# Mutating a nanobody against the flagellar assembly factor FliW

The target was the flagellar assembly factor FliW from Pirellulaceae.

Target sequence: MRIDTQRFGTITLDQDQLFLFPGGLVGMETLRAWALLPDPDNASVAWLQSASRGDRALPLISPRAFFEGYRVQVSQRELAALHLKPGAELYVLTTIAGHSGQLTTNLRSPIVLNLNRRLGCQVITENDHPVRHPLRSLTAKPARPAAVPTSILSASQPPIRRAA

Starting nanobody, numbered sequentially: QVQLQESGGGLVQAGGSLRLSCAASGRTSSLNAMGWFRQAPGKEREFVTAIALRYGSTNYADSVKGRFTISRDNAKNTAYLQMNSLKPEDTAVYYCAGGLLGYSANIRDYDYWGQGTQVTVSS

Predicted complex (target, then binder):
Amino acid sequence: MRIDTQRFGTITLDQDQLFLFPGGLVGMETLRAWALLPDPDNASVAWLQSASRGDRALPLISPRAFFEGYRVQVSQRELAALHLKPGAELYVLTTIAGHSGQLTTNLRSPIVLNLNRRLGCQVITENDHPVRHPLRSLTAKPARPAAVPTSILSASQPPIRRAA
Amino acid sequence: QVQLQESGGGLVQAGGSLRLSCAASGRTSSLNAMGWFRQAPGKEREFVTAIALRYGSTNYADSVKGRFTISRDNAKNTAYLQMNSLKPEDTAVYYCAGGLLGYSANIRDYDYWGQGTQVTVSS
Repeated sequence: MRIDTQRFGTITLDQDQLFLFPGGLVGMETLRAWALLPDPDNASVAWLQSASRGDRALPLISPRAFFEGYRVQVSQRELAALHLKPGAELYVLTTIAGHSGQLTTNLRSPIVLNLNRRLGCQVITENDHPVRHPLRSLTAKPARPAAVPTSILSASQPPIRRAA
Repeated sequence: QVQLQESGGGLVQAGGSLRLSCAASGRTSSLNAMGWFRQAPGKEREFVTAIALRYGSTNYADSVKGRFTISRDNAKNTAYLQMNSLKPEDTAVYYCAGGLLGYSANIRDYDYWGQGTQVTVSS
């Protein structure tokens, strides 16, 4: 499909590039189809672009690339939209807000993607994470493989795993 | 499902050049980035470079800036790594990587990996 976007111009989206958010996003609950697009200028930033509204896109980072030990504790109900099965591959992303030199990321309300099913949801963590956590730089620290795997979702989920 | 296949590795003298290729197959329209990591014996796999496939933006590790150039041919689903002015410390297994997010240096942002190709730079 083709869509005219405010930020990226006219783009072509393949079905493999779409994520369905059955409940939408906070403040945009009726917008349910979204695509991930890299930022053309910053390698650590991605955009969640609405496939139905070209003027709706959210800048995101991977918080585990910036904050070692970031964990998301959520109720089973909030995870139900993802249709999780054993071995699910999950991305956890957080929105960026603010101005140049004073950027923040919302660690309280991360976006969770089920890569296998191409489903997404935005959750509110049970952890006491800030909504406006400072980002001192948009350059992520290189992640190291942990000697002991850590989970970033604590409700009945196995640790998130990626190919080394 | 995306499969990645590297080619072009080998033995070269210090100061020489090599060109690596990585061909992607399968559900390649899902990829947002392709890149290269390398692993020398006894060391962790480290970021070398990556390119955003949609618009060609690049990211380079400091150790290779000015010597290595990444490019892509989207019609062939292939990324290329031109390595110039090679040094013995560039000796490693080079892995092609593909990701669904962006072109960051973070290894955890890459979902698909090739088998690796050996590059050996003799002094």

All structures and binding effects described here were computed, and none was measured.

## Phenylalanine in place of Tyr55

The binder's Tyr55, in CDR2, lay against target Pro38 and Pro40. With phenylalanine there, predicted binding was tighter than in the starting design, and this mutant became the baseline. The ring kept both prolines and also reached target Phe8, a nonpolar patch that plausibly suited it.

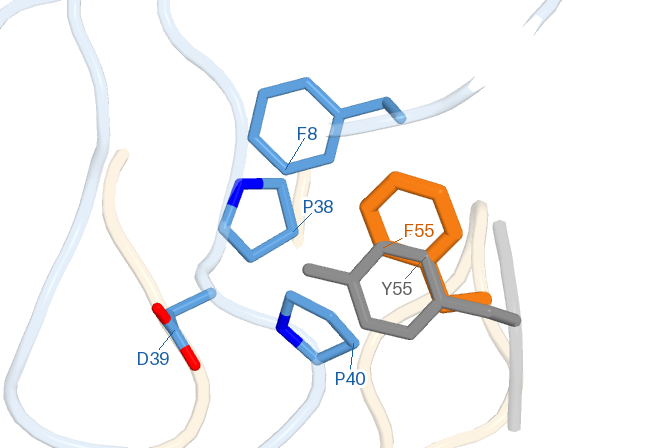
Phenylalanine in place of Tyr55 near Phe8, Pro38 and Pro40, with the old side chain gray, the new one orange and target residues blue. Only one of the repeated predictions is pictured each time, with dashes for its possible hydrogen bonds; some don't hold up in repeat predictions, and the text doesn't count them.

## Methionine in place of Phe55

Phe55 touched target Phe8, Pro38 and Pro40. Modelling placed the methionine mutant far below the baseline. Only the Pro40 contact survived, suggesting that a flexible chain could not replace a flat ring here.

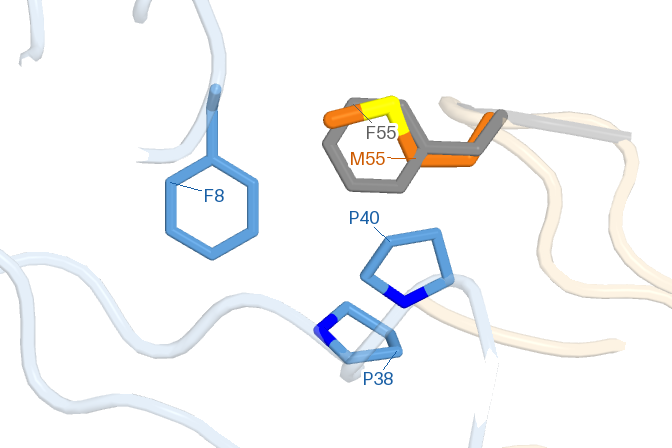
Methionine in place of Phe55, with target Phe8, Pro38 and Pro40.

## Threonine in place of Ala52

Ala52, in CDR2, rested on target Pro38. In silico, the mutant's affinity was on par with the baseline. Threonine also touched Pro38, but binder Phe55 lost both prolines, so the extra bulk brought no evident benefit.

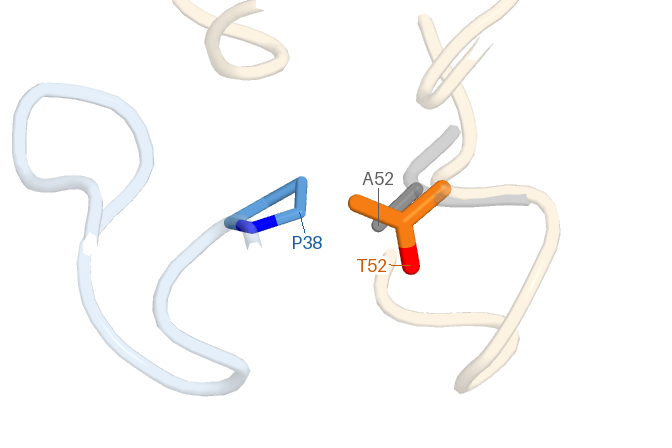
Threonine in place of Ala52, with target Pro38.

## Lysine in place of Tyr103

Tyr103, in CDR3, packed against target Pro38, Asn42 and Ala43 and hydrogen-bonded to that loop's backbone. The lysine mutant was flagged as probably binding far more loosely than the baseline. Lysine still made backbone hydrogen bonds but lost the packing on Pro38 and Asn42, so the ring's broad surface probably mattered.

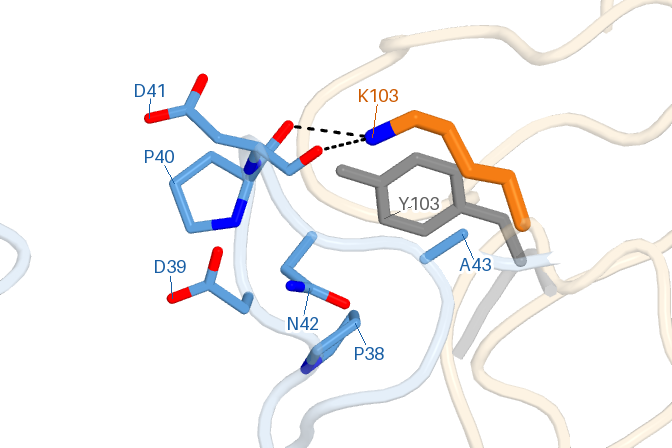
Lysine in place of Tyr103, with target Pro38 through Ala43.

## Phenylalanine in place of Arg54

Arg54, in CDR2, hydrogen-bonded to target Gln17 and the Thr12 backbone, and lay against Leu37. The calculation put this mutant far below the baseline. No reliable binding pose emerged, possibly because phenylalanine could supply neither side-chain hydrogen bond.

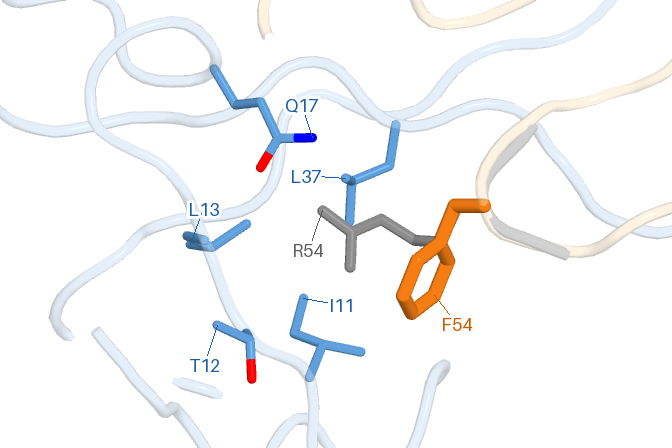
Phenylalanine in place of Arg54, laid onto the earlier pose near target Thr12, Gln17 and Leu37.

## Serine in place of Ala52, tyrosine of Phe55, and glycine of Ala105 and Arg108

Ala52 and Phe55 shared target Pro38, while CDR3's Ala105 and Arg108 only grazed the target. Computed affinity declined steeply from the baseline. Ser52 barely reached Pro38, Tyr55 lost Phe8, Gly105 made no lasting contact, and binder Arg54 lost its hydrogen bonds. No single mutation could be blamed.

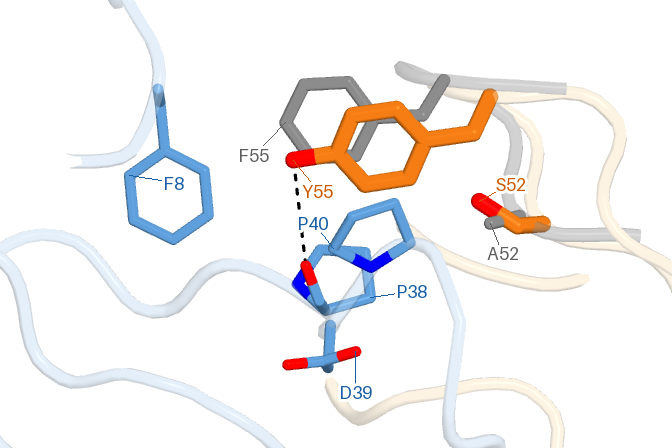
Tyrosine in place of Phe55 and serine in place of Ala52, with target Phe8 and Pro38 through Pro40.

## Glycine in place of Arg108

Arg108 brushed target Arg64, Tyr91 and Val148. Changed alone, it gave a mutant flagged as probably indistinguishable from the baseline, and it was not kept. Glycine just skimmed Tyr91. The arginine apparently contributed little, and its removal alone did not explain the preceding decline.

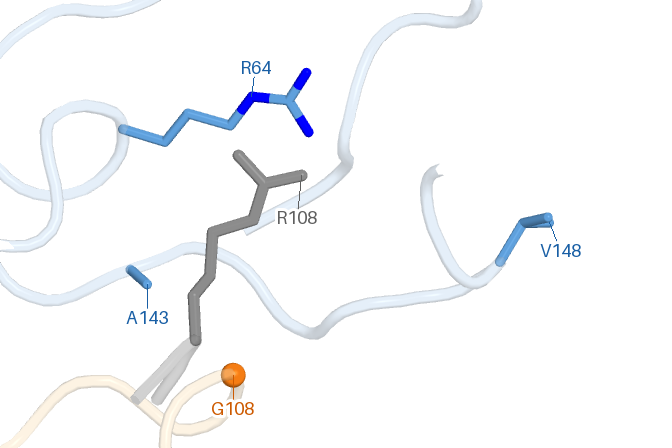
Glycine in place of Arg108, with target Arg64, Ala143 and Val148.

## Valine in place of Asp109

Asp109, in CDR3, hydrogen-bonded through its backbone to target Tyr91. Modelling placed the valine mutant above the baseline, which it replaced. Valine only grazed target Arg64, Ala65 and Tyr91, but the pose shifted, bringing binder Leu100 against target Leu36 and rearranging CDR1's contacts. The gain may have been indirect, since valine's own contacts did not explain it.

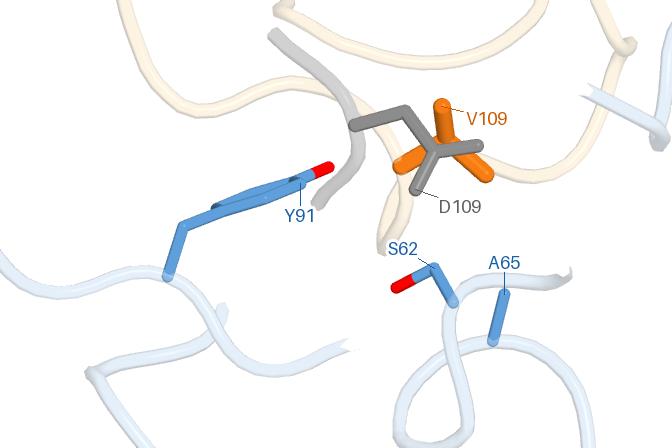
Valine in place of Asp109, with target Ser62, Ala65 and Tyr91.

## Asparagine in place of Ser30, alanine of Leu101, and phenylalanine of Gly102 and Tyr103

Ser30, in CDR1, and Gly102 hardly met the target. Leu101 occupied a largely nonpolar patch including target Ala46, Ile61, Tyr91 and Leu93, and Tyr103 bound the loop from Asp39 to Ala43. In silico, affinity improved, and all four mutations entered the baseline.

Phe102 took over the patch and extended to target Val45 and Leu60, while Ala101 touched Leu36. Phe103 packed on Pro38, Asn42 and Ala43, and Asn30 hydrogen-bonded to Arg118. Shrinking residue 101 may have made room for its neighbour's ring, but the individual contributions were not separated.

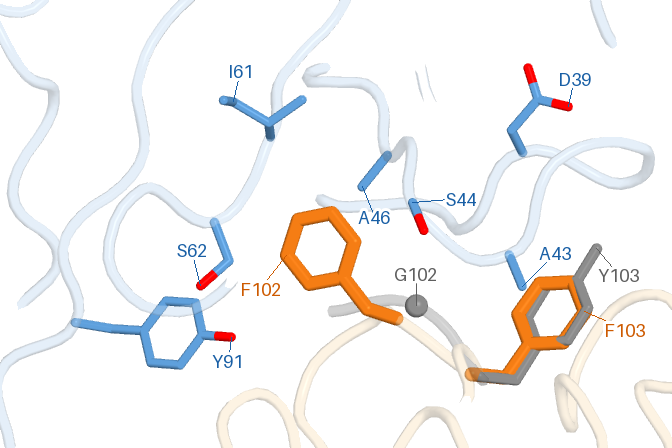
Phenylalanine in place of Tyr103 and Gly102, with target Ala43, Ala46, Ile61 and Tyr91.

## Threonine in place of Asn32

Asn32, in CDR1, lightly touched target Leu36. The mutant's predicted binding was indistinguishable from the baseline's. Threonine packed against target Pro38, but binder Leu100 lost Leu36 and binder Ser29 lost a hydrogen bond, perhaps cancelling any gain.

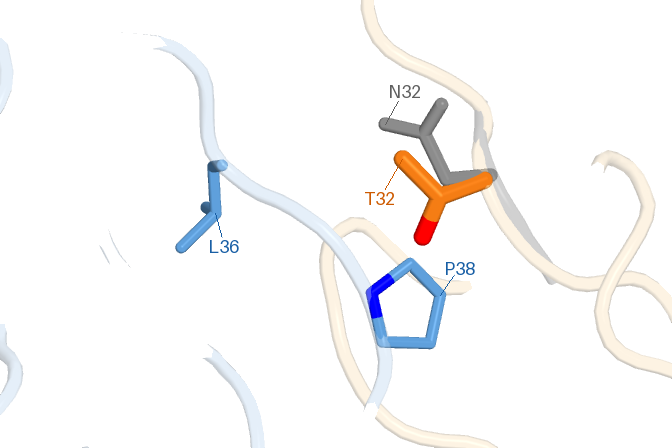
Threonine in place of Asn32, with target Leu36 and Pro38.

## Aspartate in place of Asn106

Asn106, in CDR3, hydrogen-bonded to the backbone of target Ala65 and Lys141 and packed on Ala65 and Ala143. The calculation put the mutant level with the baseline. The similarly sized aspartate kept only the Ala65 packing, so those hydrogen bonds seemed dispensable, or were offset by binder Arg108's new contacts with Ala65.

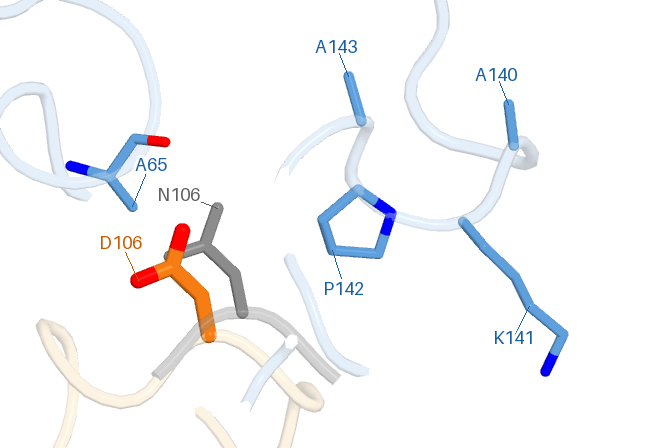
Aspartate in place of Asn106, with target Ala65 and Ala140 through Ala143.

## Phenylalanine in place of Asn106

The same asparagine, between target Ala65 and Ala143, was exchanged for a ring. Computed affinity fell far below the baseline, and the model found no dependable pose. Since aspartate was tolerated, bulk or lost polarity was a likelier cause than the missing hydrogen bonds.

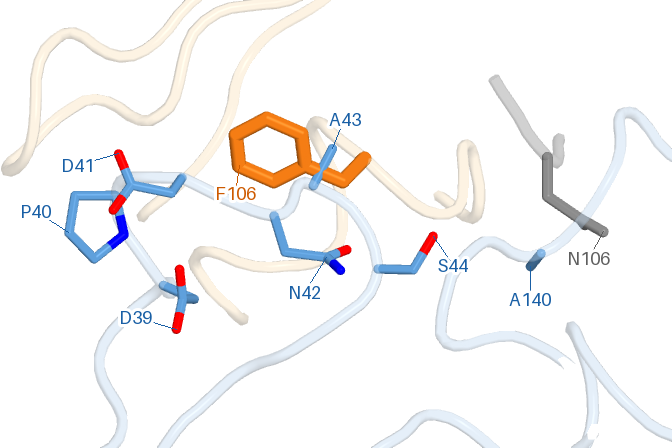
Phenylalanine in place of Asn106, laid onto the earlier pose near target Asp39 through Ser44 and Ala140.

## Lysine in place of Ser104

Ser104, in CDR3, made a backbone-to-backbone hydrogen bond with target Ala43 and packed against Ala43 and Ser44. The mutant was flagged as probably much looser than the baseline. Lysine kept Ala43 but lost Ser44, and the pose shifted, costing contacts in CDR1 and CDR2. A long, charged chain probably fitted poorly so near the target backbone.

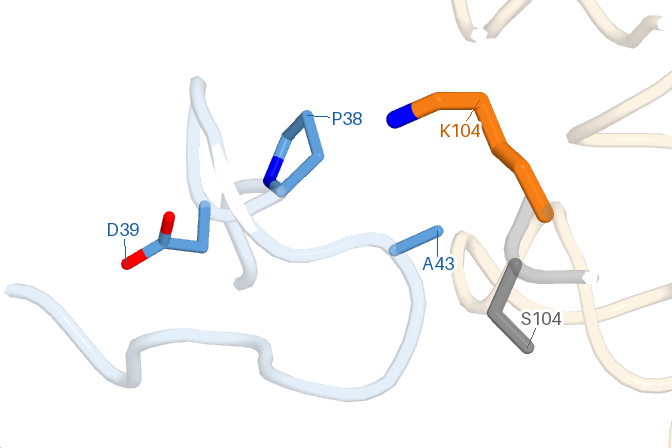
Lysine in place of Ser104, with the old binder laid onto the new pose near target Pro38, Asp39 and Ala43.

## Serine in place of Asn30 and Phe102, tyrosine of Phe103, and glycine of Ala105

Asn30 bonded to target Arg118, Phe102 filled the nonpolar patch, Phe103 lay along the Pro38 loop, and Ala105 touched Pro142. Modelling placed the mutant level with the baseline, which was retained. Ser102 gave up the patch, but it and Tyr103 hydrogen-bonded to the loop backbone, and Ala101 reached target Tyr91. These contacts may have compensated, so Phe102 was not essential in this combination.

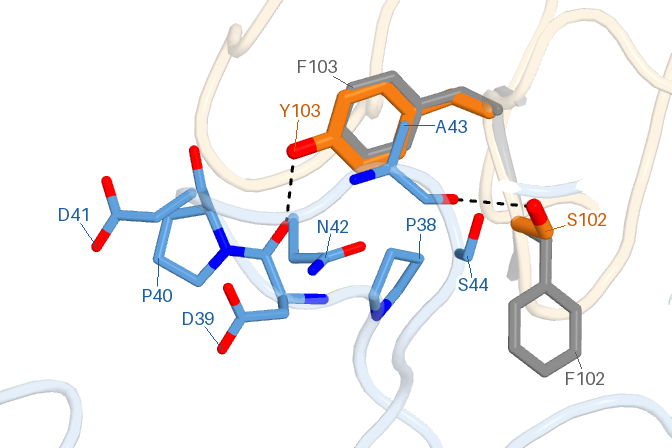
Tyrosine in place of Phe103 and serine in place of Phe102, with target Pro38 through Ser44.

## Tryptophan in place of Phe103

Phe103 packed against target Pro38, Asn42 and Ala43. In silico, the mutant's affinity matched the baseline's. Tryptophan traded Pro38 for Asp41 and hydrogen-bonded to the Asp39 backbone, suggesting that this loop accepted rings of different sizes.

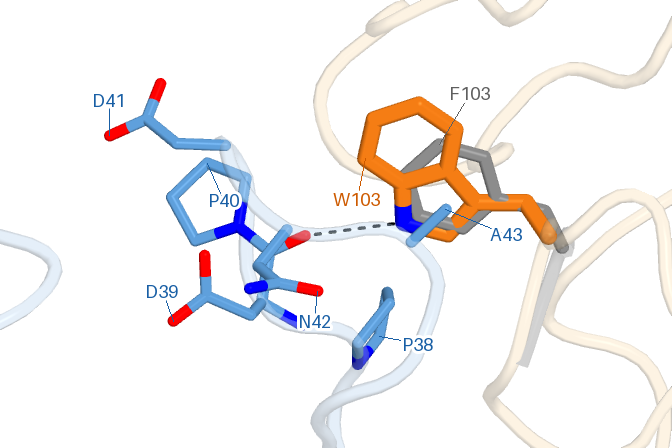
Tryptophan in place of Phe103, with target Pro38 through Ala43.

## Glutamate in place of Arg27, glycine of Ser29, tryptophan of Phe102, and tyrosine of Phe103

In CDR1, Arg27 bonded to target Asn116, and Ser29 to Asp16 and Arg118. The two phenylalanines covered the nonpolar patch and the Pro38 loop. The mutant was flagged as probably far looser than the baseline, and it had no credible pose. Lost CDR1 bonds or crowding by Trp102 could have been responsible, whereas Tyr103 had been tolerated before.

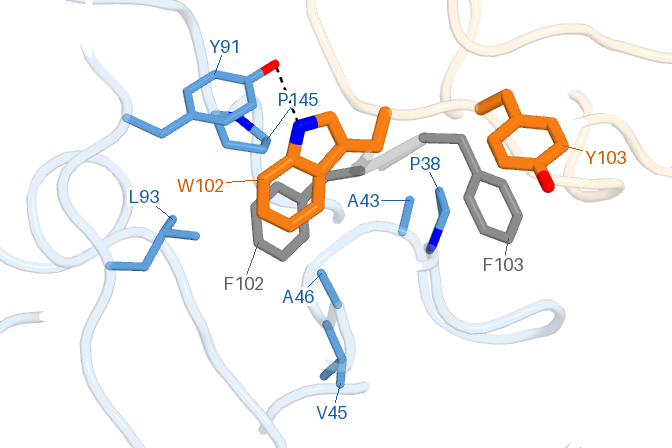
Tryptophan in place of Phe102 and tyrosine in place of Phe103, with target Pro38, Ala43, Ala46, Tyr91 and Leu93.

## Tyrosine in place of Phe55

Phe55 still touched target Phe8, Pro38 and Pro40. The calculation put this reversion level with the baseline, and it was not adopted. Tyrosine now reached all three and hydrogen-bonded to the Pro38 backbone. Phenylalanine's earlier advantage thus seemed to depend on the surrounding design.

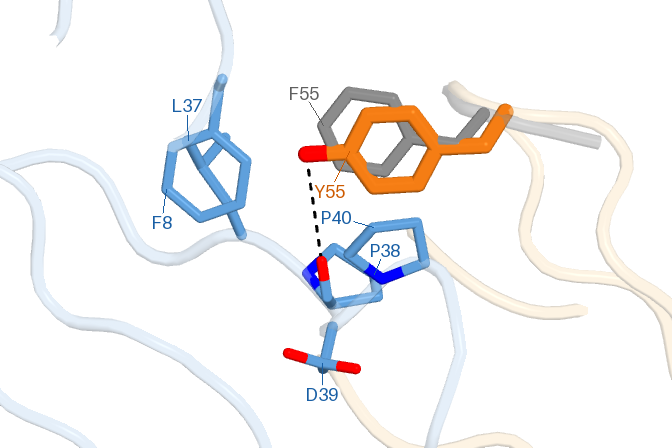
Tyrosine in place of Phe55, with target Phe8 and Leu37 through Pro40.

## What the target wanted from a binder

The best design carried Asn30, Phe55, Ala101, Phe102, Phe103 and Val109. It had a confidently modelled interface and was predicted to bind far better than the starting nanobody.

Final sequence: QVQLQESGGGLVQAGGSLRLSCAASGRTSNLNAMGWFRQAPGKEREFVTAIALRFGSTNYADSVKGRFTISRDNAKNTAYLQMNSLKPEDTAVYYCAGGLAFFSANIRVYDYWGQGTQVTVSS

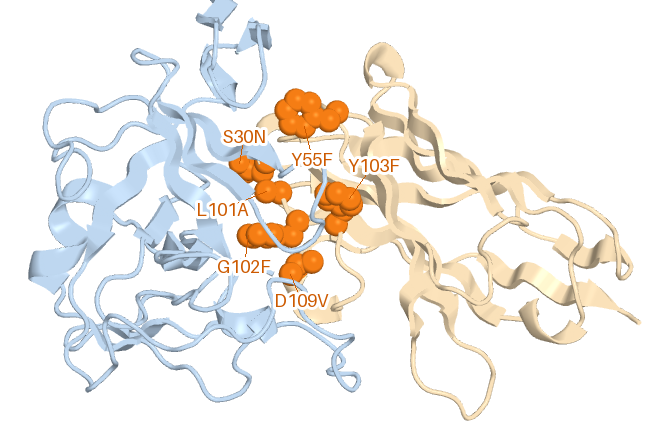
The final complex, with the target pale blue, the binder pale orange and side chains that differ from the start as orange spheres.

The predictions favored aromatic rings at binder positions 55 and 103, against the target loop from Pro38 to Ala43. Phenylalanine or tyrosine served at 55, and tryptophan was also accepted at 103. They favored keeping Arg54 for hydrogen bonds to target Thr12 and Gln17, a small serine at 104, and a compact polar residue at 106.

Binder Leu100, Ala101 and Phe102 covered the nonpolar surface around target Leu36, Ile61, Tyr91 and Leu93, although serine at 102 was tolerated alongside other mutations. Valine was preferred to aspartate at 109, and polar CDR1 residues bonded to target Asp16, Asn116 and Arg118.

The predictions argued against methionine at 55, lysine at 103 or 104, and phenylalanine at 54 or 106.